Mutations in a minibinder designed against dTTP/UTP pyrophosphatase

The target is dTTP/UTP pyrophosphatase from Gammaproteobacteria.

Target sequence: MNAPLILASTSPRRRTLLGQLGIDFTVADAGVDEFQLDGESPGDMTARLAREKAAAVYRRMGPHVRVLGGDTTVSIAEKALGKPRDHRDAVAMLEQLSGATHAVYSAVTLCDDRGCRSLISRTDVTFRELHADEIERYCLSGDPYDKAGGYGIQSGAAGFVTQIEGSYTGVIGLPLWQTHQLIFSLPARS

Starting binder sequence: MTEKMKAAVERFKKQIEAEGAIDLPEALQSLDRILGKAVVSGEDSFTEDELLEIATEVIKELR

Here is the predicted structure of the unmutated complex.
Amino acid sequence: MNAPLILASTSPRRRTLLGQLGIDFTVADAGVDEFQLDGESPGDMTARLAREKAAAVYRRMGPHVRVLGGDTTVSIAEKALGKPRDHRDAVAMLEQLSGATHAVYSAVTLCDDRGCRSLISRTDVTFRELHADEIERYCLSGDPYDKAGGYGIQSGAAGFVTQIEGSYTGVIGLPLWQTHQLIFSLPARS
Amino acid sequence: MTEKMKAAVERFKKQIEAEGAIDLPEALQSLDRILGKAVVSGEDSFTEDELLEIATEVIKELR
Repeated sequence: MNAPLILASTSPRRRTLLGQLGIDFTVADAGVDEFQLDGESPGDMTARLAREKAAAVYRRMGPHVRVLGGDTTVSIAEKALGKPRDHRDAVAMLEQLSGATHAVYSAVTLCDDRGCRSLISRTDVTFRELHADEIERYCLSGDPYDKAGGYGIQSGAAGFVTQIEGSYTGVIGLPLWQTHQLIFSLPARS
Repeated sequence: MTEKMKAAVERFKKQIEAEGAIDLPEALQSLDRILGKAVVSGEDSFTEDELLEIATEVIKELR
């Protein structure tokens, strides 16, 4: 129950979010290639990658630790949007998201000596119509390039959003109530 | 925390109670929705760091 917790992510936002639960943890890089498998839905990809990240660190560091992995995917028209490779890619992503509702999947997996358990959240995020000049300014800011879907909801893109239905913390990168459930409510002695 | 942030902590706690959360997991779900609405409304213009700090204090007081 009190085995050390490792966050299998180098994301500063996931580190900050996990810290909000008031638990001690350390960080490790998962080193997992993040690509979509043939025929894999965005939700399935998100769940798989969260599991792979947790499992990879668990194999290196276990069995006397607990490992939490996470993954976040922005999806529109059933296609996953990754991190933009360059400015042109970021602009194209924001043009797709403009005036539309997209899904943000955020999955968490906890691995320990009893196996791995996963939970996933889905959030529907709606953008207003975006003008070309504001897309350009945002993409020149540098904000898009470390974020799935090319945007961060609280940084320069907060003004784009007209509706969020689901988990705000999931959109940022770590859904807090699912994470809490995995860490504190797992039946360790069933 | 600023006085504005402290007021938000109390406001969010009341909203969680009004939504009928009976345990911490339900309260966290409510909080997550409340944070999303706060972002969309832009009310109080809290930054991401401020909202996360508010969330931390709400969680601490709910436990």

All structures and binding outcomes here come from prediction rather than experiment.

1. The starting binder, the initial baseline, receives Q29D, R33Y, F46R and E53T. Q29 rests against target W177, while the other three only graze target G166, Q154 and Q20, respectively. This design is a far poorer predicted binder. No reliable pose emerges, so the cause is uncertain, though an acid may suit the tryptophan ring poorly.

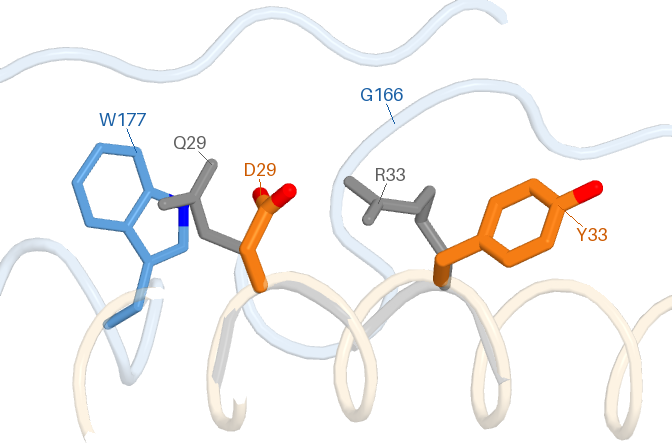
R33Y and Q29D overlaid on the baseline pose near target G166 and W177, with old side chains gray, new ones orange and target residues blue. In every panel, a dashed line is a polar contact in that particular model; the text goes by what most predictions agree on, which may be fewer bonds.

2. D32E lengthens an aspartate that hydrogen-bonds to target S167 and T169 and the backbone of Y168 and T169, while L52T replaces a leucine touching target L17 and Q20. The calculation strongly disfavors the pair and cannot place the binder confidently. The extra methylene may misalign the hydrogen bonds, and threonine offers less hydrophobic surface.

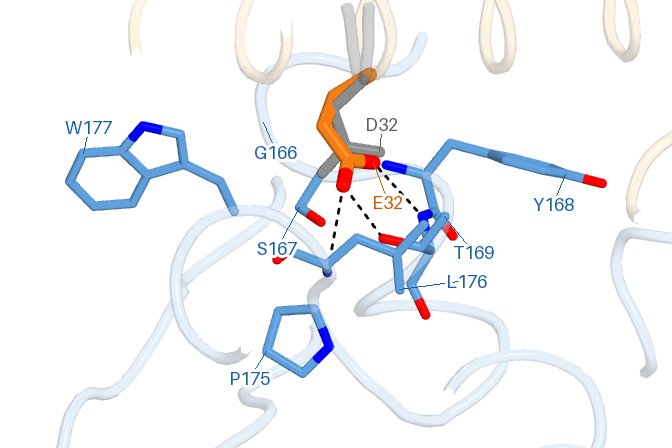
D32E beside target S167, Y168 and T169.

3. V39F enlarges a valine touching target Y168, and E48A trims a glutamate lying against target Q154 and I172. Together they are predicted to stabilize the complex greatly, and this design becomes the baseline. F39 contacts target I153, A158, V161, I164 and Y168, and the A48 backbone hydrogen-bonds to that tyrosine. Binder L51 and L52 now meet it too, while binder D49 hydrogen-bonds to target Q154. The phenyl ring probably fills a hydrophobic pocket, and alanine may let the third helix settle closer, but their contributions cannot be separated.

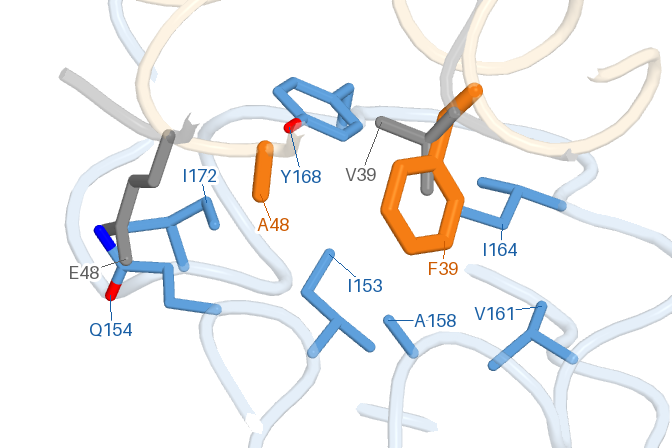
V39F and E48A among target I153, Q154, V161 and Y168.

4. This design combines L28A, L35F, V40R and I59L. L28 contacts target W177 and H180, L35 meets target Y168, V40 lies along target strand residues T162 to I164, and I59 brushes target Q20 and L176. The set is expected to hurt badly. With no dependable pose, lost packing at 28 and crowding at 35 or 40 are only possibilities.

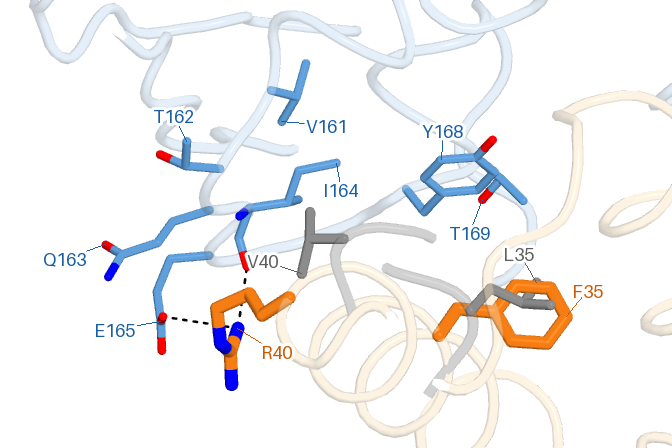
V40R and L35F near target T162, Q163, I164 and Y168.

5. Q29E, F39I, S41N and A48E alter, respectively, the neighbor of target W177, the ring in the pocket, a serine without lasting contact and the alanine beside target Q154. Predicted binding is much poorer, and the binder's placement is unresolved. Removing the ring and restoring glutamate plausibly undoes the gains of design 3.

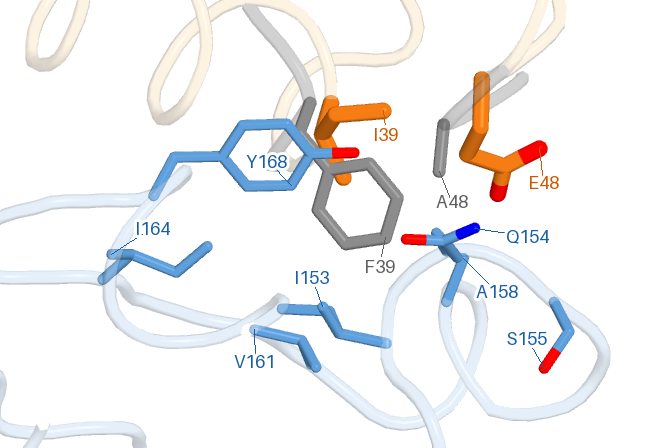
F39I and A48E with target I153, Q154, I164 and Y168.

6. V40Y changes the valine on target T162 to I164, and L51G removes a side chain touching target Y168. The mutations are predicted to destabilize the complex severely, leaving no trustworthy pose. Tyrosine may crowd the strand, while glycine sacrifices packing and could loosen the third helix.

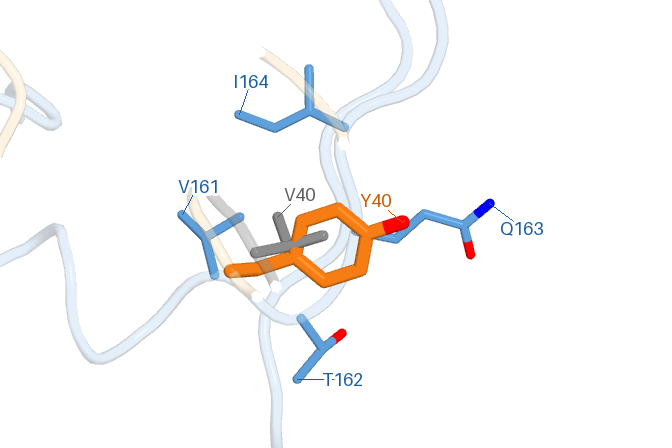
V40Y beside target V161 to I164.

7. P25R replaces a proline against target H180 and Q181, and D32Y replaces the aspartate bonded to target S167 to T169. This design is heavily disfavored by the calculation. No clear binding mode results, but a bulky, neutral ring is unlikely to reproduce the carboxylate's hydrogen bonds.

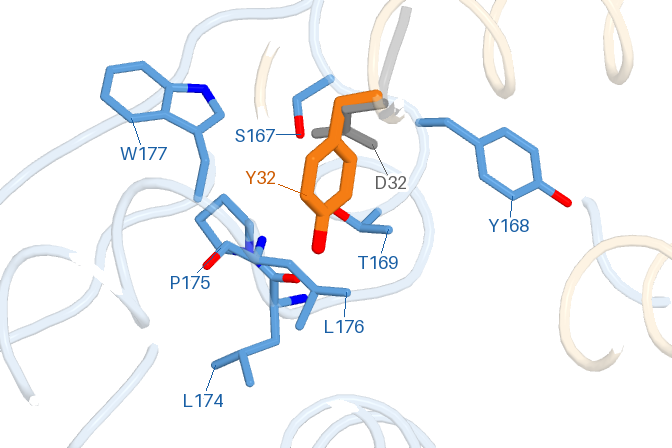
D32Y overlaid on the baseline pose near target S167, Y168 and T169.

8. L24F and Q29A change residues resting on target H180 and W177, respectively. Predicted binding is essentially unchanged, so neither is carried forward. Each new side chain keeps the same partner, suggesting that these positions tolerate some variation in size.

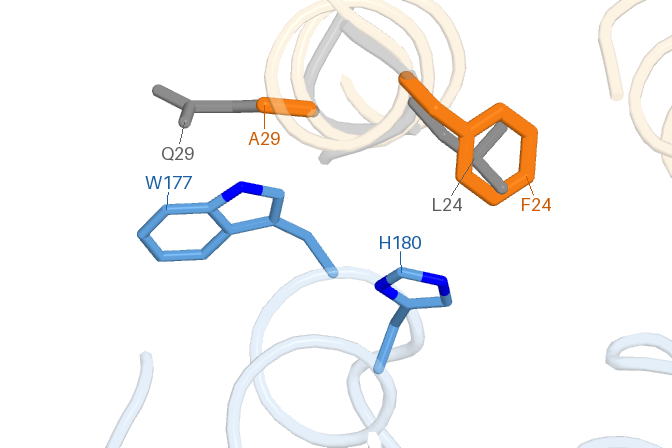
L24F and Q29A against target H180 and W177.

9. G36H adds a side chain where glycine skims target I164 and Y168. L52Y enlarges a leucine that contacts target L17, Y168 and I172 and hydrogen-bonds through its backbone to target Q20. The result is a much poorer predicted binder with no settled pose. Either ring may be too large for the space available.

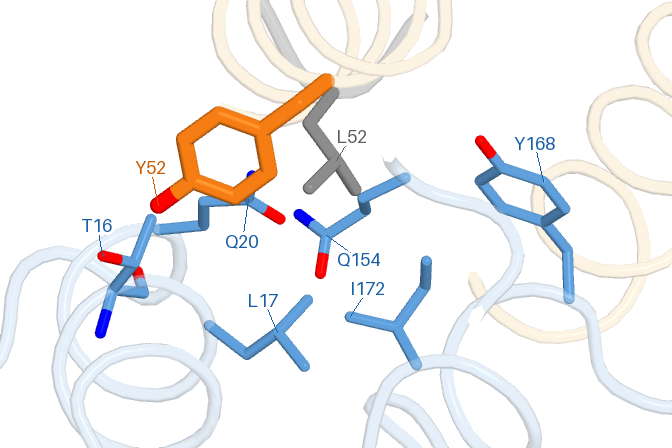
L52Y overlaid on the baseline pose among target L17, Q20, Y168 and I172.

10. L28K and L51M replace leucines, the first against target W177 and H180, the second against target Y168. The calculation disfavors them sharply and yields no reliable arrangement. Burying lysine's charge seems costlier than the conservative change to methionine, although neither is tested alone.

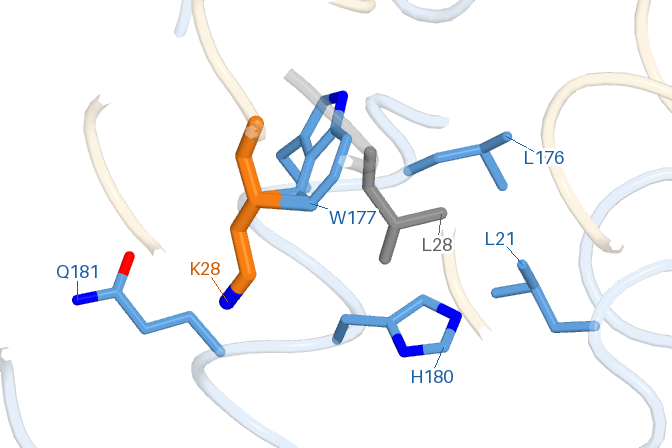
L28K near target L176, W177 and H180.

11. V40A shortens the valine on target T162 to I164, and T56D replaces a threonine hydrogen-bonded to target Q20. The pair is expected to help and enters the baseline. A40 touches only target Q163, and D56 contacts target Q20 without the hydrogen bond. Binder R63 gains a bond to the target Q20 backbone and contact with target L21. Less bulk at the strand may let the binder seat better, though the mutated residues' own contacts do not explain the gain.

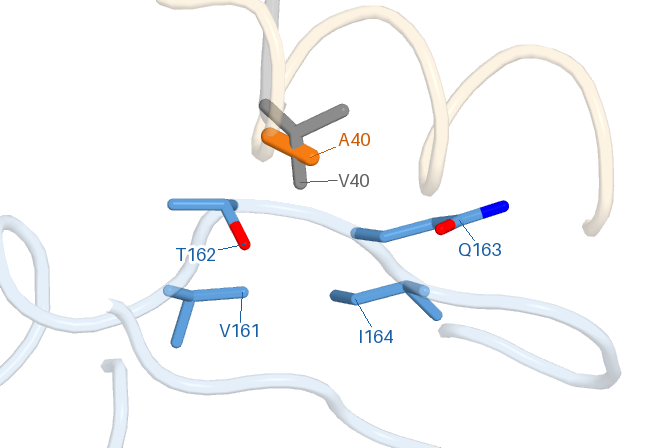
V40A beside target T162, Q163 and I164.

12. L24N puts a polar group in place of the leucine on target H180, while D32Y again replaces the aspartate bonded to target S167 to T169. A large destabilization is predicted, with no credible pose. Every replacement of D32 has fared similarly, which implicates its hydrogen bonds, although each came with another mutation.

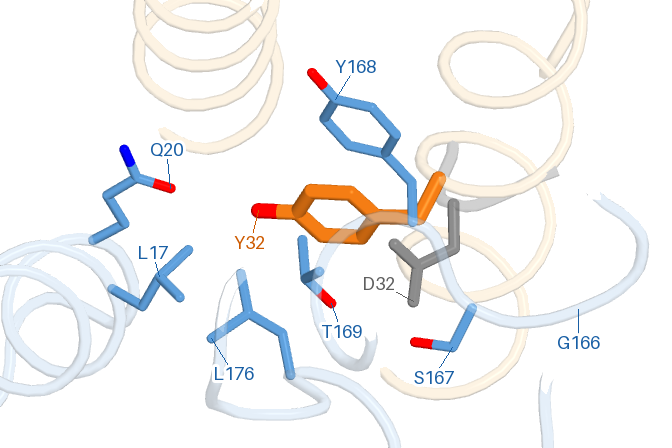
D32Y superimposed on the baseline pose beside target G166 to T169.

13. L28V shortens a leucine now touching target L21, W177 and H180, and D56N neutralizes the aspartate on target Q20. This design is a poorer predicted binder. V28 reaches only target L176 and W177, while N56 keeps its partner. The binder's P25 backbone gains a hydrogen bond to target W177, but binder I59 and R63 lose their packing against target Q20 and L21. Valine may underfill its site, or the charge at 56 may matter.

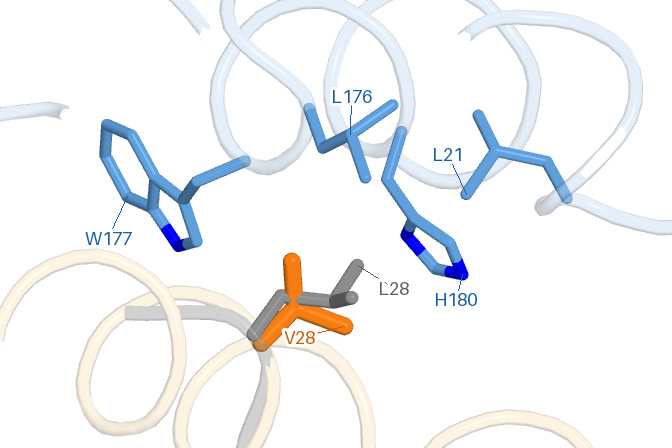
L28V among target L21, L176, W177 and H180.

14. L28I and Q29R come with K37R and S45G. L28 touches target L21, W177 and H180, Q29 shares that tryptophan, and K37 and S45 have no persistent partner. The calculation favors this design, making it the baseline. I28 contacts target L176, W177 and H180, R29 lies against the tryptophan, and R37 and G45 remain unengaged. Binder P25, I59 and R63 gain and lose the same contacts as in design 13, so those shifts cannot explain the opposite outcome. Isoleucine's hold on target H180 may contribute, as may a cation–π interaction from R29.

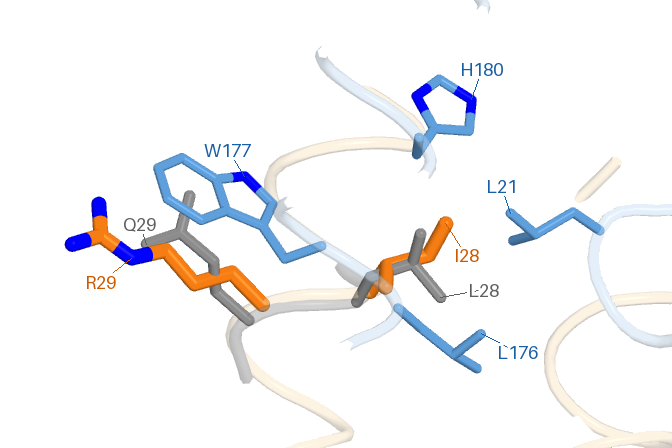
L28I and Q29R with target L176, W177 and H180.

15. R33A, D49S, L51K and D56T are applied together. R33 grazes target G166, D49 hydrogen-bonds to target Q154, and L51 and D56 lean on target Y168 and Q20. The combination is expected to hurt greatly. T56 regains its hydrogen bond and A33 still grazes its neighbor, but S49 disengages and K51 scarcely reaches target Y168. That tyrosine also loses its bond to binder A48 and its packing with binder L52, and the P25 bond to target W177 disappears. A loosened third helix is the likely cause.

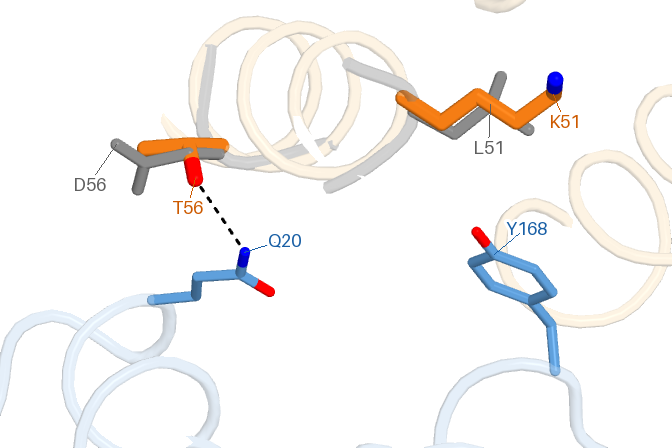
D56T and L51K near target Q20 and Y168.

Design 14 is the best overall, a far better predicted binder than the start, with a confidently modelled interface. It carries L28I, Q29R, K37R, V39F, V40A, S45G, E48A and T56D.

Final binder sequence: MTEKMKAAVERFKKQIEAEGAIDLPEAIRSLDRILGRAFASGEDGFTADELLEIADEVIKELR

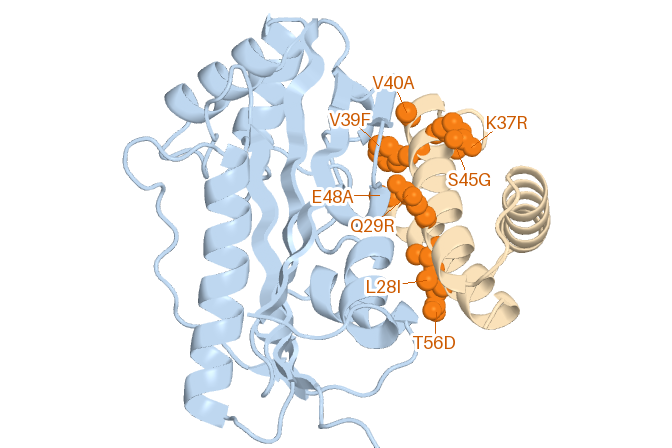
The final complex, with the target pale blue, the binder pale orange and side chains that differ from the start as orange spheres.

The predictions favor a binder that surrounds target Y168: phenylalanine at 39 for the adjoining hydrophobic pocket, leucines at 35, 51 and 52, and a small alanine at 48. Aspartates supply hydrogen bonds, from binder 32 to target S167 to T169 and from binder 49 to target Q154. Near target W177 and H180, the preference is for isoleucine or leucine at binder 28, with arginine suitable at 29. Alanine at 40 and aspartate at 56 are favored as a pair.

The predictions argue against replacing binder D32, shrinking or charging 28 or 51, adding bulk at 36, 40 or 52, and placing an acid at 29. Because every design changes several residues, these preferences for individual positions remain inferences.